# Mutating a nanobody against an HPr domain-containing protein

A phenylalanine, the only aromatic residue of the site, sits on a β-strand among hydrophobic and charged neighbours. It belongs to the target, an HPr domain-containing protein from Fictibacillus. The binder was a nanobody, with both chains numbered sequentially rather than by an antibody scheme. All structures and binding effects described here were computed, not measured.

Target sequence: MKNISSRSYSANGKITAAKAMSILKTAHKYKNKVFISREGMTLPAQQLASLVSFFLTLKEGESFLVIAEGRDADAFLDHLHHQFQ

Starting nanobody: QVQLVESGGGLVQAGGSLRLSCAVSGRTLSTLIMGWFRQAPGKEREFVAGIVSLVDRSYVADSAKGRFTISRDNAKNSVYLQMDSLKPEDTALYYCAARELSEEGNIRREEDYRYWGQGTQVTVSS

Structure prediction before any mutation:
């Protein structure tokens, strides 16, 4: 069943290009449409370069929002939670 | 504080159309997930449609799919429920609801919605 879910995450520690790639692969695997957002910046999680740029400009401890649309949106967000801990 | 004011309810014949509005004050739509719920006499309240205004993505419950459309107008800080091909079974008190986009939850779960309007009555006659 299709769903739209959201969750807030914190940047605890360095978020690398490898982690950004893993997020893209996971979003594709779950067949989710995914958006990431923070104050003044909202973008679809579709291109690695954009996602890496988003994370490189995050301050330590800054919160960002992930919005997932798809059948397994909650499972995707749960998986992502573990990656940012 | 966030306040939600519904309008547009009324009496309509089966097969007719009605447009509900929800005006939001105290918060910009872009920070919220908005939903429409309805409660028929003697039944539990159920999800009808919801929208994430920030990214303009929406979901409509199966019972209303193809007949109801949810939309938003950021300039008026309002959301709308366009209801077409109305049936007597659509008779209910319709509520606008909102929750923080930053809080954990999903668009269909009633328990995740923090702010609620007073409701607007929709009555569909045979």
């Amino acid at each position: 069943m299709k769903n739209i879910s959201s969750r807030s995450y914190s940047a605890n520690g360095k978020i690398t290009a490898a982690k950004a790639m893993s997020i893209l692969k996971t979003a594709h695997k779950y067949k989710n449409k995914v958006f990431i957002s923070r104050e003044g910046m909202t973008l679809p999680a579709q291109q690695l370069a954009s996602l890496v740029s988003f994370f490189l400009t995050l301050k330590e401890g800054e919160s960002f929002l992930v919005i997932a649309e798809g059948r397994d949106a909650d499972a995707f967000l749960d998986h992502l939670h573990h990656q940012f801990q | 504080q966030v306040q939600l004011v519904e309008s547009g309810g009324g009496l309509v014949q089966a097969g007719g159309s009605l447009r509900l509005s929800c005006a939001v004050s105290g918060r910009t739509l872009s920070t919220l997930i908005m939903g429409w719920f309805r409660q028929a006499p003697g039944k539990e309240r159920e999800f009808v449609a919801g929208i994430v205004s920030l990214v303009d993505r929406s979901y409509v419950a199966d019972s209303a799919k193809g007949r109801f459309t949810i939309s938003r107008d950021n300039a008026k800080n309002s959301v709308y429920l366009q209801m077409d091909s109305l049936k007597p079974e659509d008779t209910a008190l319709y509520y606008c609801a909102a929750r923080e986009l930053s809080e954990e939850g999903n668009i269909r779960r009633e328990e995740d919605y923090r702010y609620w309007g007073q409701g607007t009555q929709v009555t569909v006659s045979s």

The binder's CDR2 loop rested against target Phe35, Thr42 and Ile67 and formed a salt bridge with Glu69. Its CDR3 loop ran beside the target's first strand, hydrogen bonding to the backbone of Ile4 and Ser6. Each trial mutated the reference, meaning the best design so far, and was compared with it.

## Leu54 to Asn, Asn106 to Trp, Arg108 to His

Predicted affinity after these mutations turned out far lower. In the binder, Leu54 had rested against target Thr42, Arg108 against Met1, and Asn106 had grazed the first strand and Asp74. The variant could not be placed reliably, so its contacts offered no explanation.

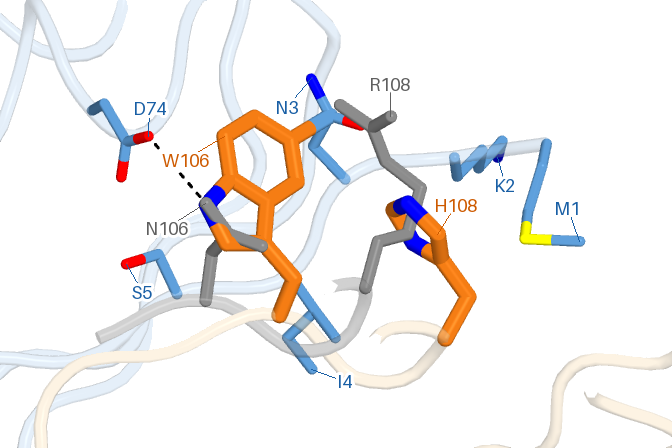
Asn106 to Trp and Arg108 to His near target Met1, Asn3 and Asp74, with old side chains gray, new ones orange and target residues blue. Throughout, dashed lines are the polar contacts of just the one model drawn; only those that persist from model to model count as bonds in the text.

## Ser102 to Gly

In short, Ser102 to Gly left predicted binding about the same. The serine had only brushed the target. Glycine hydrogen bonded to target Ser6 and Ser8, but binder Ile107 lost its backbone bond to Ile4, perhaps cancelling the benefit. The reference stayed.

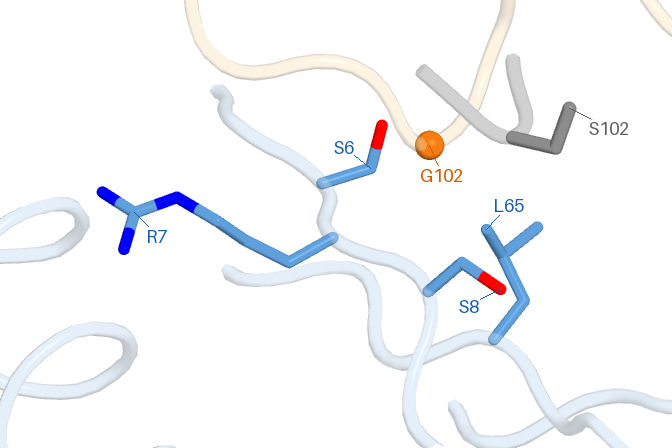
Ser102 to Gly beside target Ser6, Arg7, Ser8 and Leu65.

## Leu54 to Tyr, Asn106 to Tyr

The predicted effect of these tyrosines was much weaker binding. The rings replaced a leucine touching target Thr42 and a small amide near Asn3 and Asp74. Crowding was plausible, but no dependable pose emerged to show it.

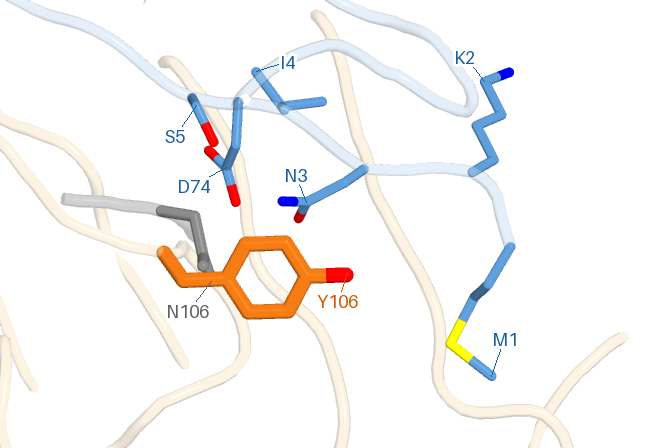
Asn106 to Tyr, laid onto the earlier pose, near target Asn3, Ser5 and Asp74.

## Arg99 to Asp, Arg108 to Glu

These charge reversals brought a large predicted loss in complex formation. The binder's arginines had lain near target Ser6 and against Met1, and the variant's position was uncertain. Making CDR3 more acidic may have been unfavourable near target Asp74 and Asp78.

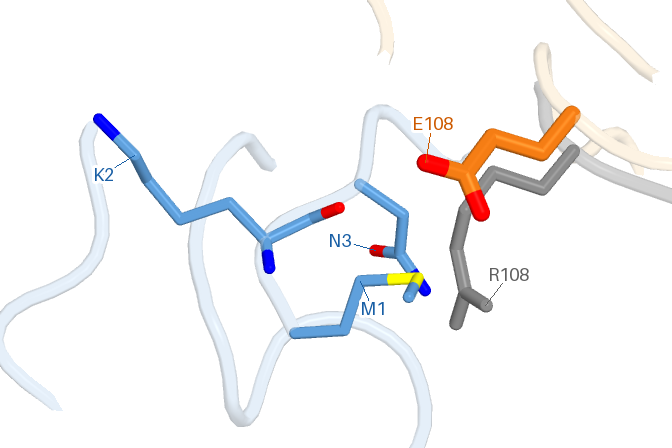
Arg108 to Glu beside target Met1, Lys2 and Asn3.

## Gly105 to Thr, Ile107 to Leu

Modelled affinity with this pair came out lower. Both original residues had bonded backbone to backbone with the target, Gly105 to Ser6 and Ile107 to Ile4. Branched threonine may have disturbed that pairing, although no trustworthy pose was available to confirm it.

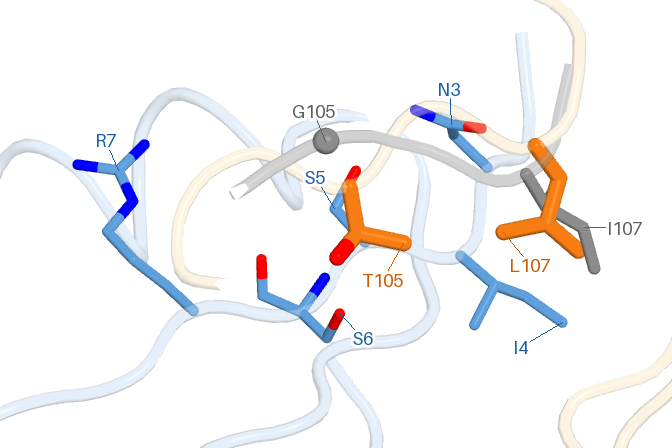
Gly105 to Thr and Ile107 to Leu, laid onto the earlier pose, along target Asn3 to Arg7.

## Ser58 to Ile, Ser102 to Tyr, Ile107 to Phe

The computed verdict on this trio was much worse binding. Both serines had been marginal contacts, whereas Ile107 had nestled against target Ile4. Every replacement added bulk, but without a credible pose none could be singled out.

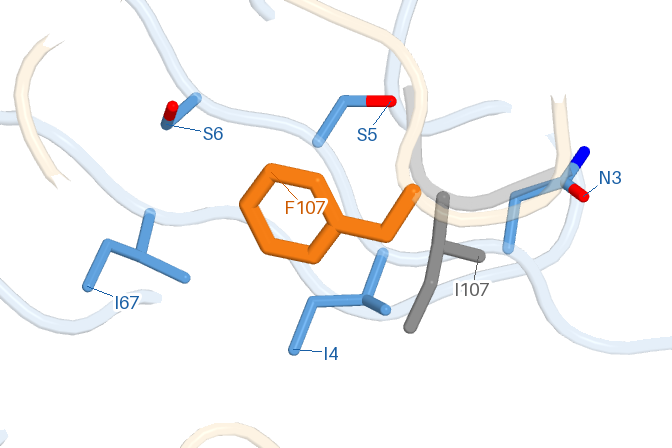
Ile107 to Phe near target Ile4, Ser6 and Ile67.

## Glu104 to Arg

The expected effect of Glu104 to Arg was much stronger binding. Glutamate had formed a salt bridge with target Arg7 but sat close to the negative Asp78. Arginine bridged to Asp78 instead and still lay against Arg7, despite their shared charge. Binder Ser102 also gained a backbone bond to target Ser8.

The nearby acid apparently mattered more than the nearby base, showing that an existing salt bridge need not be the best one available. This variant became the reference.

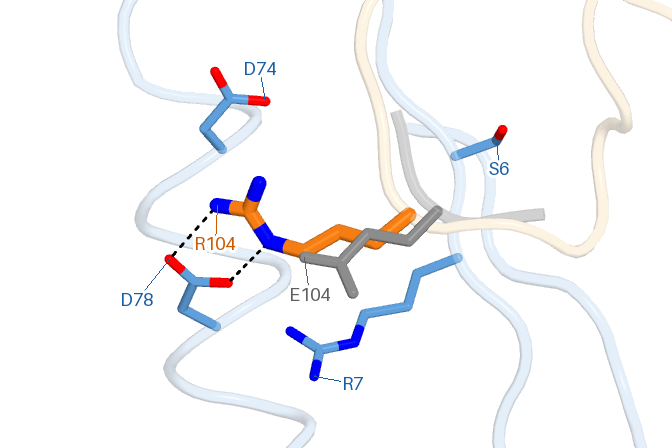
Glu104 to Arg near target Arg7, Asp74 and Asp78.

## Ile33 to Gly, Leu101 to Ser

Shrinking these side chains caused a large computed loss in complex formation. Leu101 had covered target Leu65 and Ile67 and hydrogen bonded to Ser6; serine only skimmed the surface. Gly33 in CDR1 lost isoleucine's faint contact with Ser6. Reduced hydrophobic burial was a plausible cause.

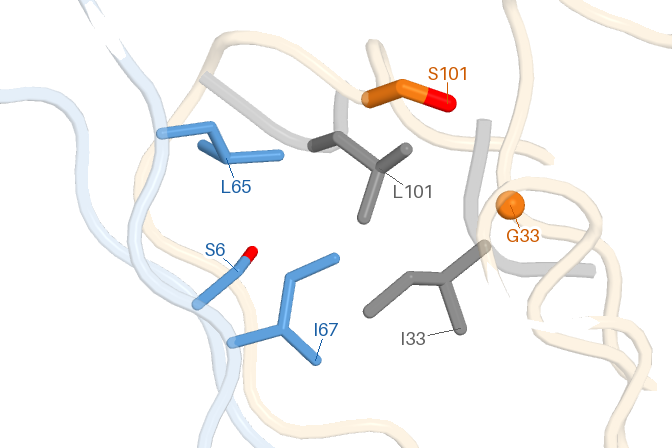
Leu101 to Ser and Ile33 to Gly near target Ser6, Leu65 and Ile67.

## Asn106 to Ile

Predicted affinity following Asn106 to Ile was lower. In this reference, the asparagine hydrogen bonded to target Asn3 and Asp74. Isoleucine touched both but could bond to neither through its side chain, and the salt bridge to Asp74 passed from binder Arg109 to Arg104. The position appeared to need a polar group.

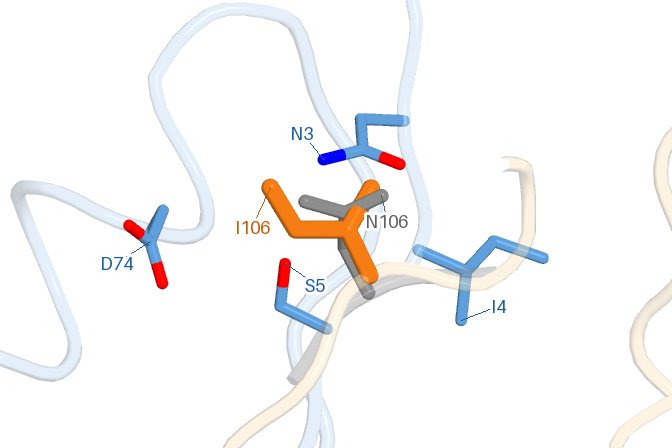
Asn106 to Ile beside target Asn3, Ser5 and Asp74.

## Leu54 to Lys, Ser58 to Ile, Leu101 to Asp

In brief, these mutations worsened modelled binding. The pose shifted: Lys54 reached target Arg38 and Ser63, Ile58 made no lasting contact, and Asp101 abandoned Leu65 and Ile67 for hydrogen bonds with Ser8. Binder Val55 also left target Phe35 and Ile67. The new polar bonds seemingly failed to repay the lost hydrophobic contact.

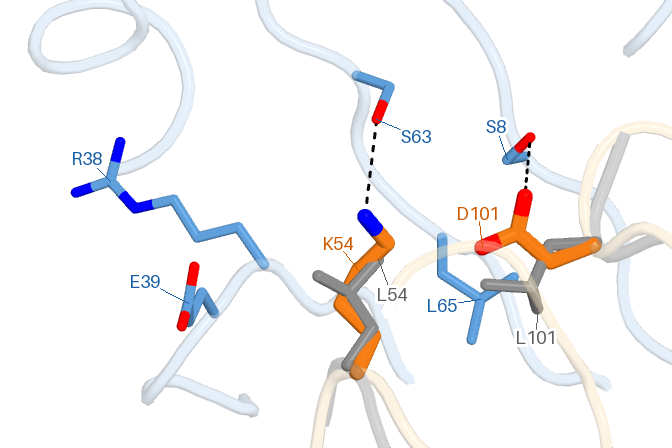
Leu101 to Asp and Leu54 to Lys near target Ser8, Arg38 and Ser63, with the old binder laid onto the new pose.

## Ser102 to Arg, Gly105 to Ser

The predicted result of this pair was stronger binding. Ser105 kept glycine's backbone bond to target Ser6 and added another through its side chain. Arg102, however, lost the backbone bond to Ser8, and binder Leu101 slipped off Ile67. The mixed contacts did not clearly explain the gain, but both mutations entered the reference.

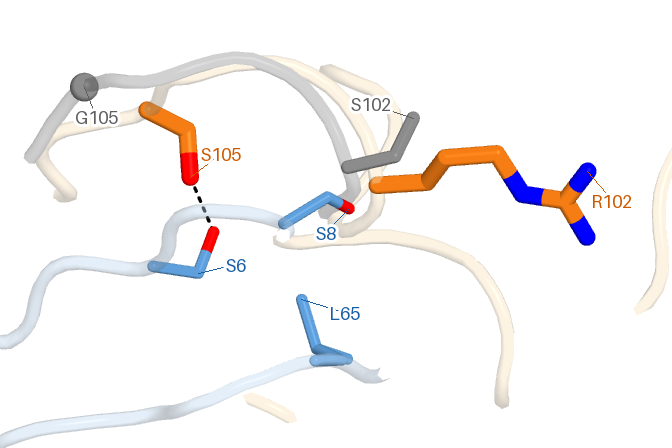
Gly105 to Ser and Ser102 to Arg near target Ser6, Ser8 and Leu65.

## Arg57 to Leu, Ile107 to Leu

The modelled consequence of these leucines was a loss in complex formation. Leu57 touched target Ile4, Phe35 and Glu69 and removed a positive charge near Lys33, but gave up arginine's salt bridge to Glu69. Leu107 reproduced isoleucine's contacts, making the broken bridge the likelier cause.

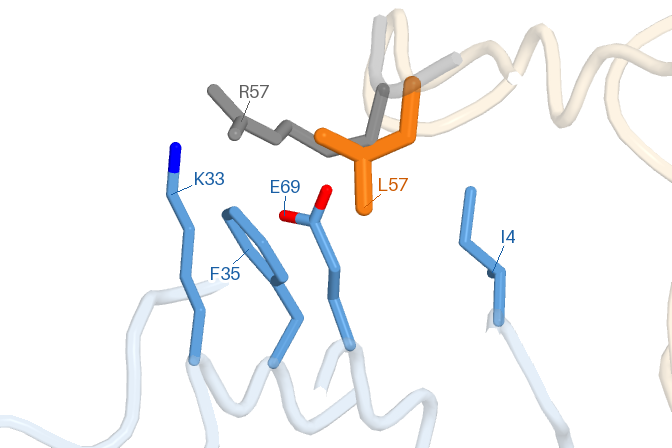
Arg57 to Leu among target Ile4, Lys33, Phe35 and Glu69.

## Met34 to Thr

Computed affinity after Met34 to Thr was about the same. Neither side chain at this CDR1 position made persistent contact with the target, and the reference was retained.

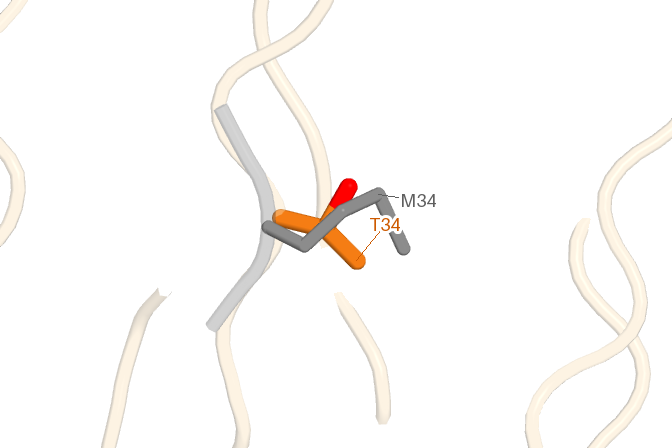
Met34 to Thr, with no target residue near enough to draw.

## Leu54 to Ser, Arg57 to Lys

Put briefly, this pair was predicted to make binding much worse. Lys57 preserved the salt bridge to target Glu69 and the contact with Phe35. Leu54 had loosely touched target Ser37, Thr42, Leu65 and Ile67, while serine grazed only Ile67. These modest changes did not account for so large a drop.

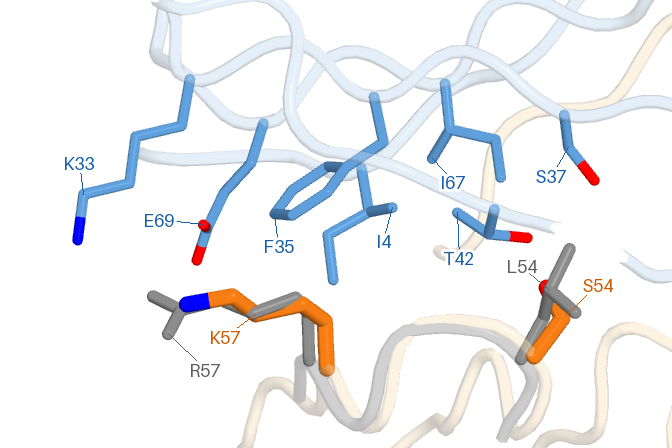
Arg57 to Lys and Leu54 to Ser near target Phe35, Thr42, Ile67 and Glu69.

## Arg102 to Ser, Ser105 to Gly, Asp112 to Tyr

The computed effect of these mutations was weaker binding. Ser102 recovered its backbone bond to target Ser8, Gly105 lacked serine's extra bond to Ser6, and binder Asn106 lost its bond to Asn3. Position 112 had no stable target contact with either residue. The result fitted the earlier gain being undone, though Tyr112 could have contributed.

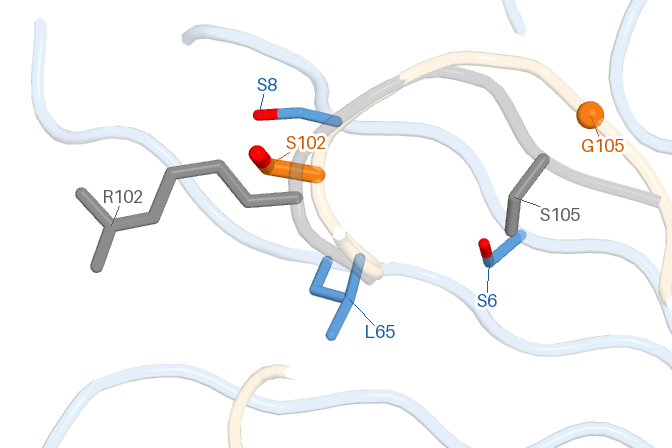
Ser105 to Gly and Arg102 to Ser beside target Ser6, Ser8 and Leu65.

## Leu101 to Pro, Arg109 to Trp

These substitutions carried a large predicted loss in complex formation. Pro101 kept leucine's contacts with target Ser6 and Leu65, but Trp109 forfeited the salt bridge to Asp74 and found no replacement. The missing bridge may have been responsible, as may proline's constraint on the loop.

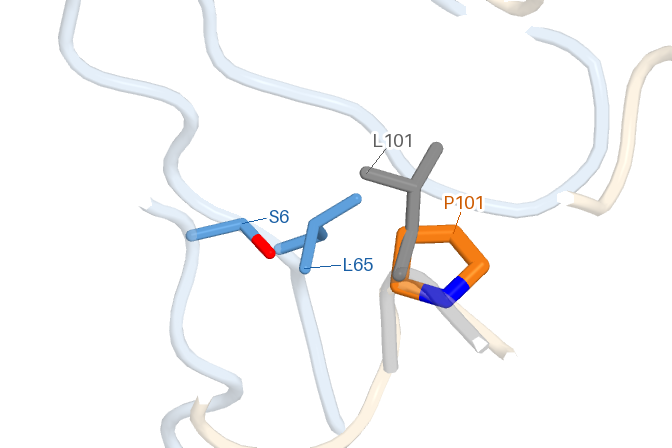
Leu101 to Pro beside target Ser6 and Leu65.

## Ile33 to Met, Ser105 to Gly, Ile107 to Leu

Predicted affinity with these mutations turned out higher. Ile33 had scarcely reached target Ile4, whereas the longer, flexible methionine lay across Ile4, Ser5 and Ser6. Gly105 and Leu107 maintained the backbone pairing. Ser105's side-chain bond to target Ser6 disappeared, but binder Arg99 gained one there, and Val52 settled against Ile4.

Fuller coverage of the strand probably helped, although no mutation was tested alone. All three passed into the reference.

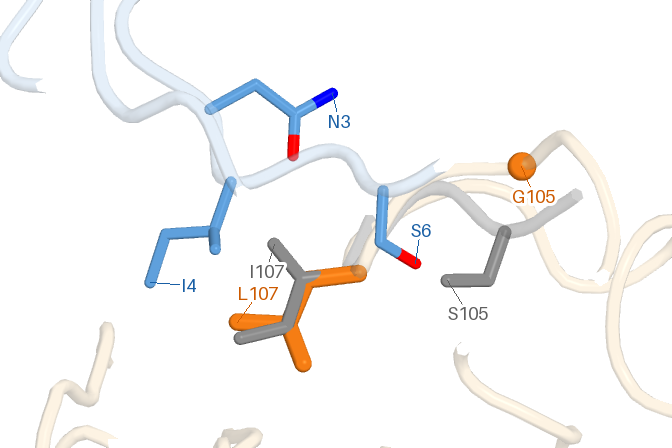
Ser105 to Gly and Ile107 to Leu along target Asn3, Ile4 and Ser6.

## Leu101 to Gln, Arg104 to Glu

In summary, this variant was expected to bind much worse. Gln101 lost the bond to target Ser6 and hardly reached Leu65. Glu104 bonded to the backbone of Ser8 but surrendered the Asp78 salt bridge, and binder Met33 left the strand. This agreed with the earlier preference for arginine at 104, though glutamine may have shared the cost.

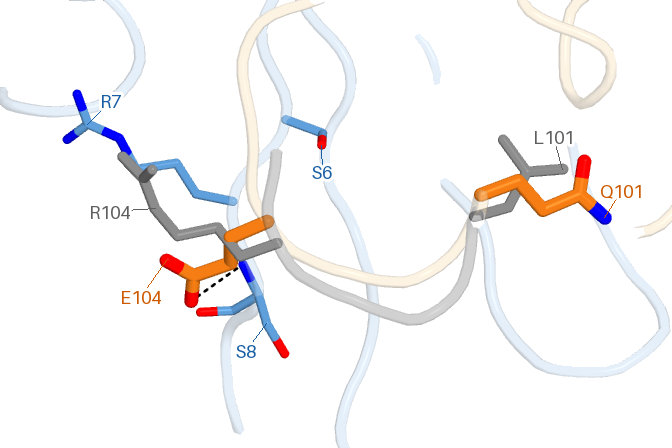
Arg104 to Glu and Leu101 to Gln near target Ser6, Arg7 and Ser8, with the old binder laid onto the new pose.

## Val52 to Phe, Gly105 to Asn

The expected effect of these mutations was far weaker binding. Phe52 extended valine's contact with target Ile4 to Ser6 and Ile67, and Asn105 added a hydrogen bond to Ser6. Yet binder Met33 lost its hold on the strand, suggesting that the added bulk displaced a better-fitting neighbour.

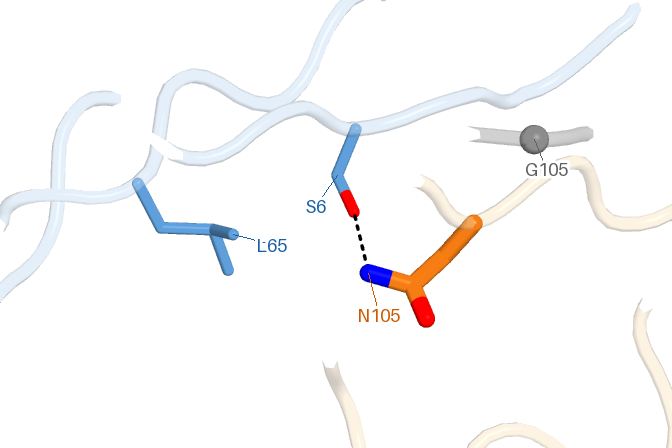
Gly105 to Asn near target Ser6 and Leu65.

## The final design

The best design carried Ile33 to Met, Ser102 to Arg, Glu104 to Arg and Ile107 to Leu. It was predicted to bind far better than the start, with a confidently modelled interface.

Final nanobody: QVQLVESGGGLVQAGGSLRLSCAVSGRTLSTLMMGWFRQAPGKEREFVAGIVSLVDRSYVADSAKGRFTISRDNAKNSVYLQMDSLKPEDTALYYCAARELRERGNLRREEDYRYWGQGTQVTVSS

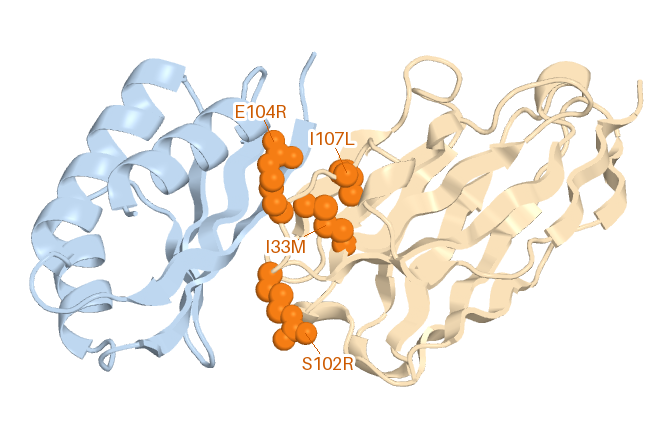
The whole final complex, with the target pale blue, the binder pale orange and side chains differing from the start as orange spheres.

## What the target wants from a binder

The predictions favoured a CDR3 paired with the target's first strand through the backbone of binder Arg102, Gly105 and Leu107, with glycine or serine at 105. Single mutations gave the clearest side-chain preferences: arginine at binder position 104 for target Asp78, and asparagine at 106 for Asn3 and Asp74.

Combined mutations suggested keeping binder Arg109 for target Asp74 and Arg57 for Glu69. Hydrophobic contact came from binder Met33, Val52 and Leu107 around target Ile4, Leu101 against Leu65, and Val55 against Phe35 and Ile67.

The predictions discouraged additional acids in CDR3, polar replacements for binder Leu54 or Leu101, and aromatic rings at 52, 106 or 107, although these warnings rested mostly on mutations made together.